# Minibinder mutants against the probable chemoreceptor glutamine deamidase CheD

The target is the probable chemoreceptor glutamine deamidase CheD from unclassified Acidobacteriota.

Target sequence: MIRPHPLHAGELKVAGAPVRLVIHGLGSCVAVFVYDPDRRVGGLAHVLLPTPPKEPVHRAGRYATTAVAAMVSESLRMGARRAALLAKVTGGSRMFAIEAGADRPTIGDKNVEAALRALEEAGVRVVGTDTGGDRGRTVIADLEDGSLTIKTIRGSPRVI

Starting minibinder sequence: SELEEDAREILQENFISGLDLLRERRRRGDFNPREAIRRYEDIVEELIEELEDNGALTPELRRELRRFDRDFEREIRRLAQ

Nothing here has been measured in the lab: the structures and the effects on binding are all a model's predictions.

## Along binder helix 1

R25L replaces binder Arg25, which lies against His24 on a target strand and hydrogen bonds to it. Computed binding for R25L is essentially unaltered. Leu25 cannot make the hydrogen bond and keeps no lasting contact with the target, which suggests that the arginine's link to His24 adds little. The starting design remains the current lead.

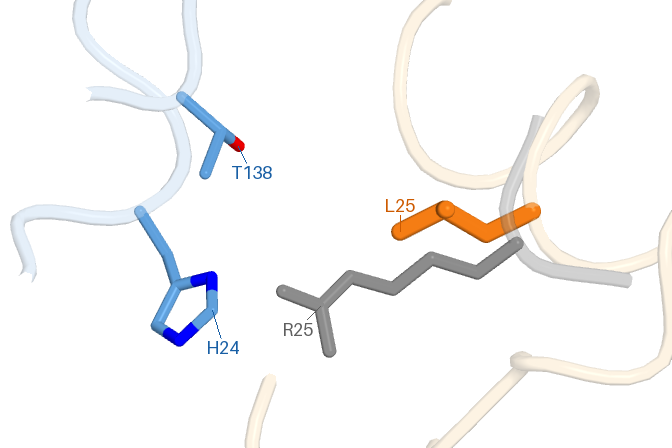
R25L beside target His24 and Thr138, with the old side chain in gray, the new one in orange and target residues in blue. Throughout, dashed lines are the polar contacts of just the one model drawn; a bond that most other predictions lack is treated as absent in the text.

E2D shortens binder Glu2, which forms a salt bridge from the start of helix 1 to target Lys110. E2D is expected to leave binding about as it is, and is not kept. Asp2 has the same charge but no longer holds on to the target, while binder Asn14 picks up a hydrogen bond to target Ser28. The lost bridge may be dispensable because binder Asp6 also pairs with that lysine.

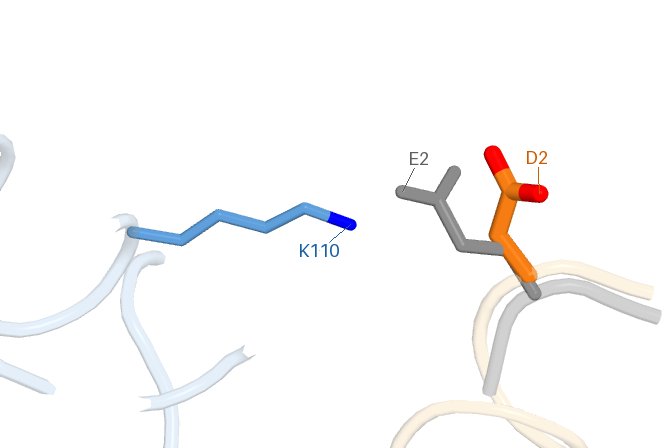
E2D shown with target Lys110.

E9W puts a tryptophan in place of binder Glu9, which rests on target Thr106 and Ile107 and hydrogen bonds to the Ile107 backbone. The sequence containing E9W is predicted to bind more loosely, so the current lead stands. The model cannot place this mutant reliably, leaving no new contacts to interpret. The bulky ring or the missing hydrogen bond acceptor could be responsible.

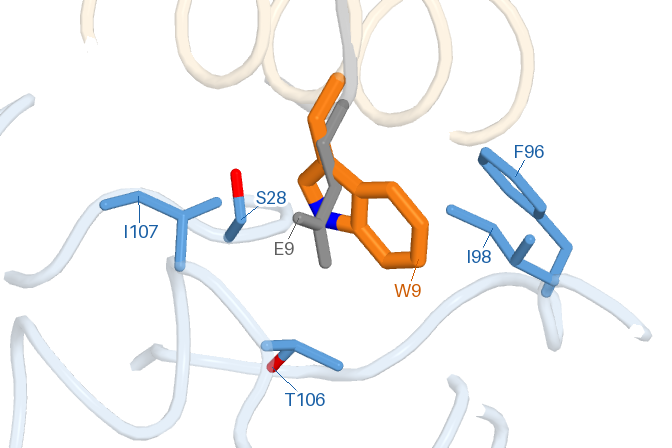
E9W among target Ser28, Phe96, Ile98, Thr106 and Ile107.

N14E gives a longer, acidic side chain to binder position 14, where asparagine hydrogen bonds to the backbone of Gly27 in a target loop. Honestly, the N14E mutant looks like a large improvement in predicted binding, and it becomes the current lead. Glu14 hydrogen bonds to the backbone of target Gly27, Ser28 and Cys29 and fits closely against Gly27 and Cys29, although binder Arg25 stops packing against target His24. A loop's backbone NH groups can cradle a carboxylate, and glutamate probably has both the reach and the charge to use them.

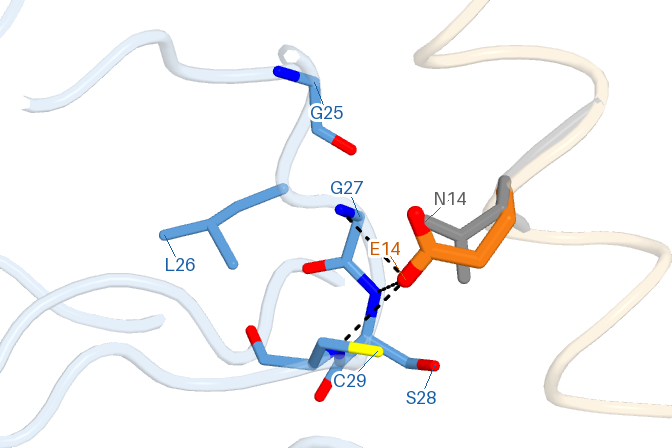
N14E beside the target stretch from Gly25 to Cys29.

E9M, made on the N14E background, swaps a flexible, nonpolar side chain for binder Glu9, with its packing on target Thr106 and Ile107 and its backbone hydrogen bond. Following E9M, the modelled complex is less stable, and the mutation is dropped. Met9 retains only the packing against Ile107, and binder Leu3 gains contact with target Leu49. Since both tryptophan and methionine fall short, position 9 likely needs a group that can accept a hydrogen bond from the target backbone.

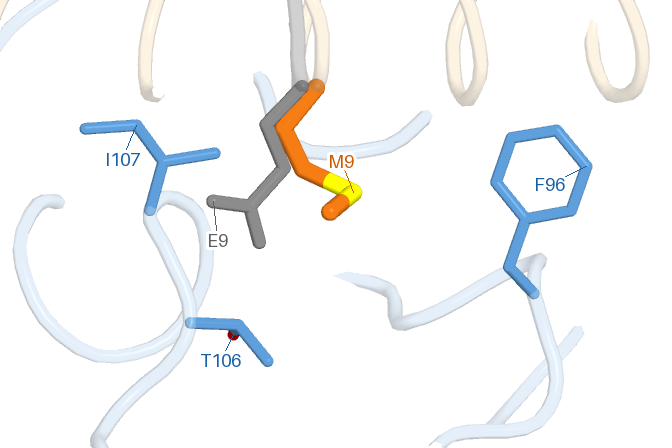
E9M with target Phe96, Thr106 and Ile107.

## Target loops around His8, Ile153 and Leu48

D42Q/N54K changes two residues of binder helix 2. Asp42 hydrogen bonds to target His8, and Asn54 leans on target Pro53. The computed result for D42Q/N54K is much weaker binding, and neither mutation is carried forward. No dependable structure of the complex emerges, so contacts cannot explain the drop. Both mutations make helix 2 less negative, which might suit it poorly to a surface bearing target Arg59 and Arg62, but their effects cannot be separated.

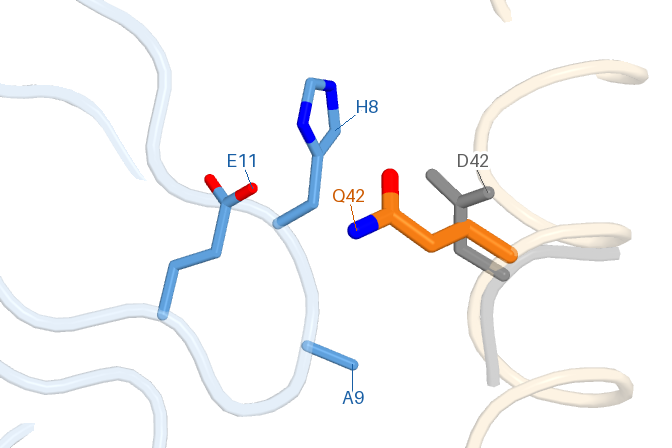
D42Q near target His8, Ala9 and Glu11.

S17A/E24R alters binder helix 1, where Ser17 hydrogen bonds to the backbone of target Gly27 and Glu24 lies against target Ile153. S17A/E24R is expected to make little difference to binding, so the current lead is unchanged. Ala17 only grazes target Leu26, Gly27, Met95 and Gly136. Arg24 keeps the Ile153 contact and hydrogen bonds to the backbone of target Thr152, while binder Leu21 gains contact with target Arg137 and Thr152. The two mutations may each be neutral, or they may offset one another.

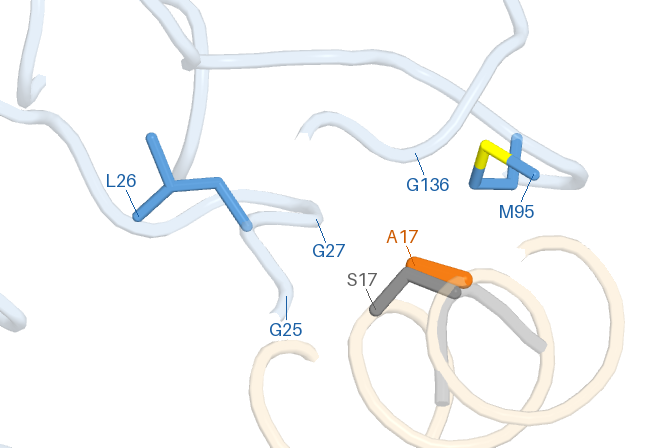
S17A with target Gly25, Leu26, Gly27, Met95 and Gly136.

L47F enlarges binder Leu47, a helix 2 residue that sits against target Leu48. The sequence containing L47F is predicted to bind far more loosely and is set aside. Phe47 touches both Leu48 and Leu49 of the target. Other contacts appear too: binder Asp6 meets target Leu49, binder Asp53 pairs with target Arg62, and binder Asn54 makes a backbone hydrogen bond with target Lys54. However, binder Glu2 and Asp6 both lose their salt bridges to target Lys110. The ring may be too large for this spot, shifting the binder at a cost that the added contacts do not repay.

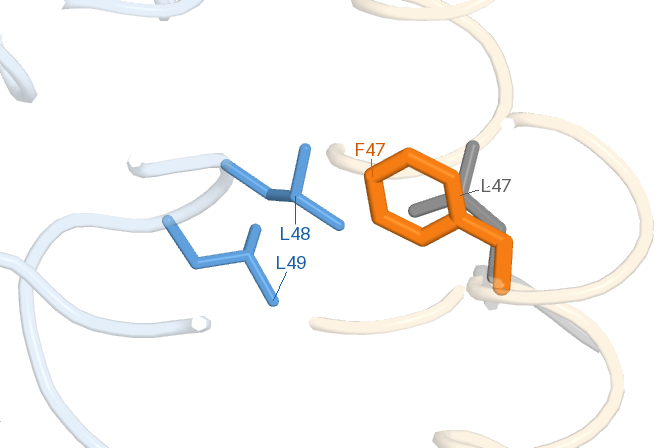
L47F next to target Leu48 and Leu49.

I10T puts a smaller, more polar residue in place of Ile10 on binder helix 1, which contacts target Leu49 and Ile107. In the model, the I10T mutant looks like an improvement, and it joins N14E in the current lead. Thr10 itself only brushes target Ser28, Cys29, Leu48, Leu49 and Ile107. The gains are on binder helix 2, where Ile43 meets target Ala9, Leu47 reaches target Leu49 and Asp53 hydrogen bonds to target His58, although binder Glu50 loses contact with Leu49. Less bulk at position 10 may let the neighboring helix settle more comfortably.

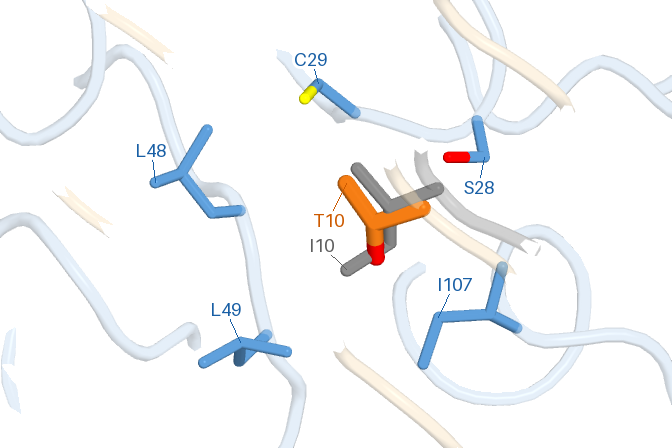
I10T amid target Ser28, Cys29, Leu48, Leu49 and Ile107.

## Binder helix 2 at target Arg62 and His24

E50A cuts binder Glu50 back to a methyl group. The glutamate lies against target Arg62 and Tyr63, with a salt bridge to the first and a hydrogen bond to the second. Following E50A, the complex is predicted to be more stable, making I10T/N14E/E50A the current lead. Ala50 keeps only the packing against Arg62. Binder Leu3 gains contact with target Pro53, and binder Ile43 parts from target Ala9. These contacts do not readily explain the gain. One possibility is that Glu50 is surplus among the nearby binder acids Glu46, Glu49 and Asp53, so that removing it eases repulsion and the cost of burying a charge.

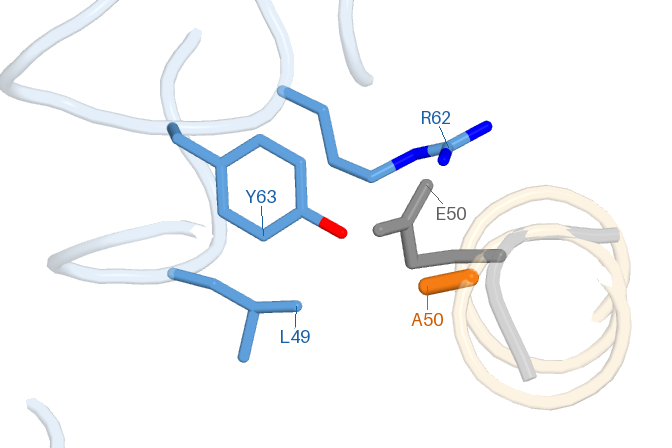
E50A facing target Leu49, Arg62 and Tyr63.

R39Q removes the charge of binder Arg39, which lies along target His24 and hydrogen bonds to its backbone. Computed binding for R39Q is much the same, and the arginine stays. Gln39 makes only glancing contact with His24. Binder Arg25 also loses its hydrogen bond to that histidine, and binder Glu46 no longer packs against target Arg62. As with R25L, the polar contacts around target His24 appear to count for little.

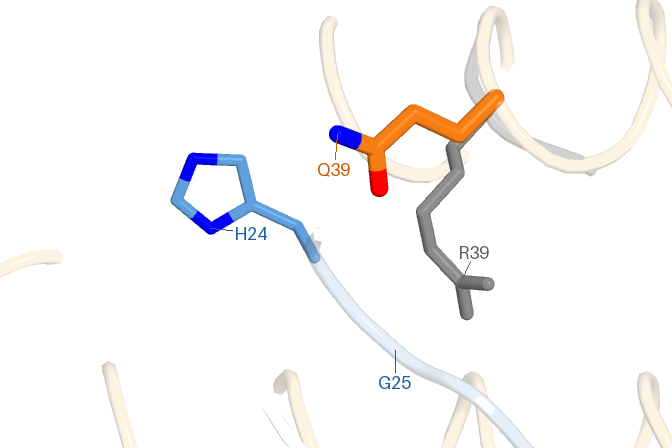
R39Q beside target His24 and Gly25.

## Around the target's Gly27 and Pro53 loops

T10V exchanges hydroxyl for methyl on binder Thr10, which lightly touches target Ser28, Cys29, Leu48, Leu49 and Ile107. T10V is expected to leave binding roughly where it is, so Thr10 is retained. Val10 packs against target Ile107, and binder Glu14 adds a hydrogen bond to target Ser28. Valine and threonine are close in size and shape, which suggests that threonine's advantage over isoleucine comes from being smaller and owes little to its hydroxyl.

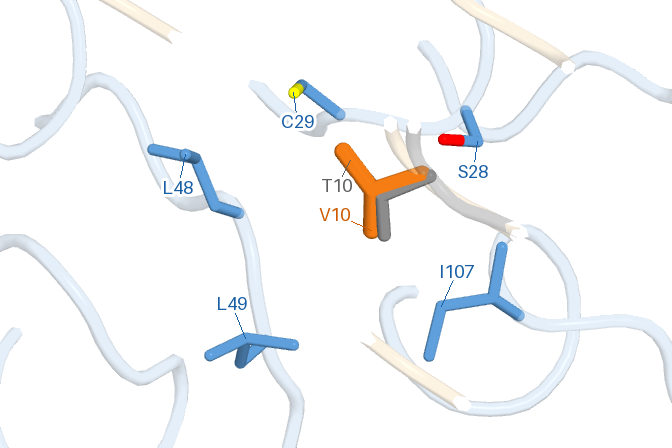
T10V with target Ser28, Cys29, Leu48, Leu49 and Ile107.

S17A/L22A places two alanines in binder helix 1. In the current lead, Ser17 rests on target Met95, and Leu22 has no persistent contact with the target. The sequence containing S17A/L22A is predicted to bind more tightly, and both mutations enter the current lead. Ala17 still rests on Met95, and Ala22 stays out of the interface. Binder Glu14 gains a hydrogen bond to target Ser28, while binder Glu46 loses packing against target Arg62. Alanine favors a helix more than serine does and may better suit the nonpolar methionine. Still, neither mutation is tested alone, and S17A paired with E24R is neutral on an earlier background, so the credit belongs to the pair.

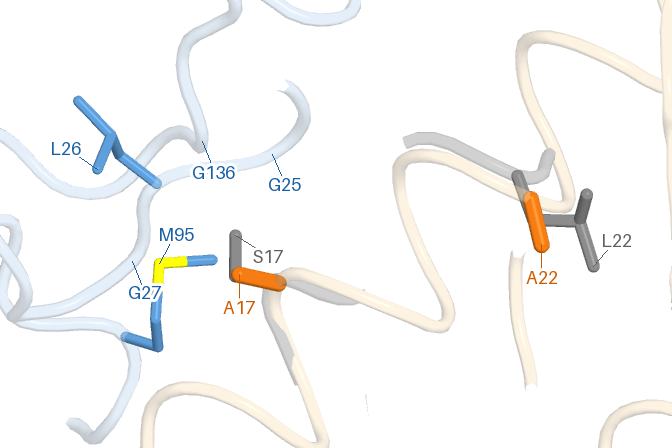
S17A/L22A, shown with target Gly25, Leu26, Gly27, Met95 and Gly136.

N54Q lengthens Asn54 on binder helix 2, which contacts target Pro53 and Lys54. Honestly, the N54Q mutant looks like a wash in the predictions, and it is not adopted. Gln54 holds both contacts and adds a hydrogen bond to the backbone of target Lys54, and binder Glu46 again packs against target Arg62. The new bond may do little more than replace one with water.

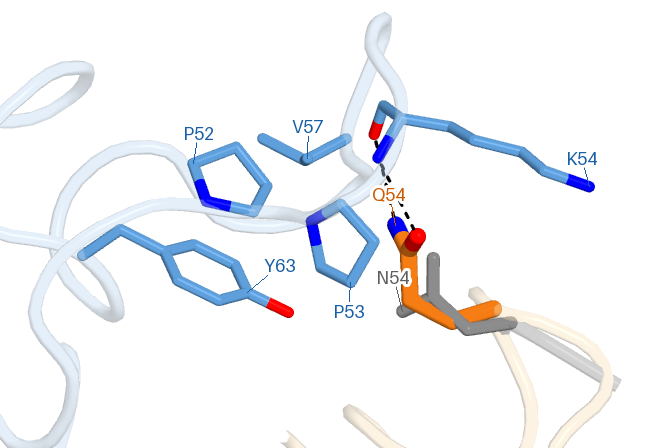
N54Q near target Pro52, Pro53, Lys54, Val57 and Tyr63.

L21D introduces a charge on binder helix 1 at Leu21, which sits against target His24. Following L21D, the modelled complex is about equally stable, and the current lead keeps its leucine. Asp21 contacts target Gly25 instead. Tolerance of so different a side chain suggests that hydrophobic packing here contributes little.

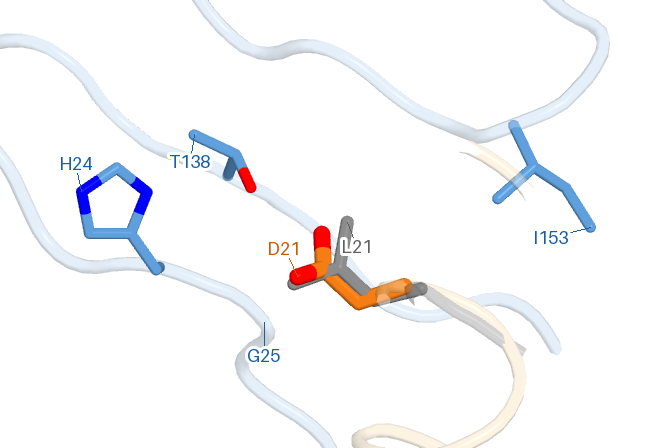
L21D among target His24, Gly25, Thr138 and Ile153.

E14L/D53A removes an acid from each of binder helices 1 and 2. Glu14 hydrogen bonds to the backbone of target Gly27, Ser28 and Cys29 and to the Ser28 side chain, while Asp53 forms a salt bridge with target Arg62. Computed binding for E14L/D53A is far weaker, and the pair is discarded. Leu14 still fits against Gly27 and Cys29 but makes none of the hydrogen bonds. Ala53 has no regular target contact, and binder Glu46 loses touch with target Gly10. Given the large effect of N14E alone, losing the carboxylate at position 14 is a likely cause, though the share due to D53A is unknown.

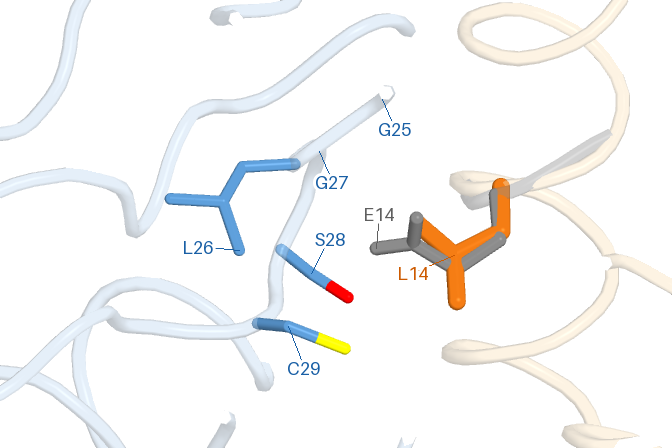
E14L beside target Gly25, Leu26, Gly27, Ser28 and Cys29.

## The whole interface

The best design in the series is I10T/N14E/S17A/L22A/E50A. Its predicted binding is far better than that of the starting design, and its interface is modelled with confidence.

Final sequence: SELEEDARETLQEEFIAGLDLARERRRRGDFNPREAIRRYEDIVEELIEALEDNGALTPELRRELRRFDRDFEREIRRLAQ

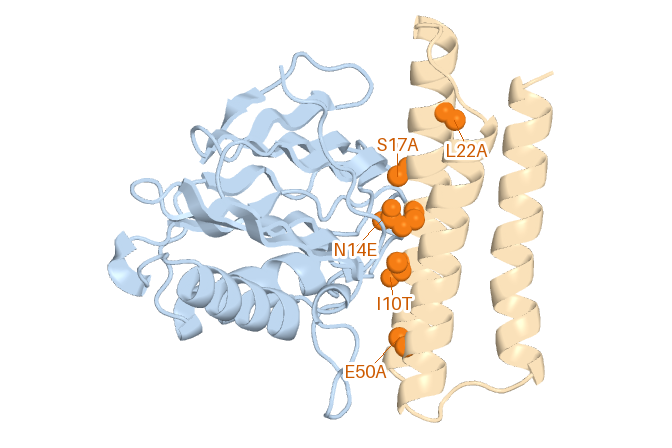
The whole final complex, with the target in pale blue, the binder in pale orange and the side chains that differ from the start as orange spheres.

Above all, the predictions favor a glutamate at binder position 14, where it can hydrogen bond along the target loop from Gly27 to Cys29. They also favor keeping Glu9 against the backbone of target Ile107 and Leu47 against target Leu48 and Leu49. Smaller side chains do well elsewhere on the binder: threonine or valine at 10, alanine at 50, and alanines at 17 and 22 taken together.

Several other binder residues support the modelled interface, although no mutant tests them. Gln12, Glu13 and Ile16 cover the target loop bearing Met95 and Phe96, Asp6 pairs with target Lys110, and Glu46 and Glu49 pair with target Arg62. The substitutions tried at binder positions 2, 21, 25 and 39 make little predicted difference, nor does glutamine at 54.

The predictions argue against large nonpolar residues at binder position 9, phenylalanine at 47, and the combinations D42Q/N54K and E14L/D53A. Overall, they favor acidic side chains that reach the target's backbone, with modest bulk around its Leu48 and Leu49.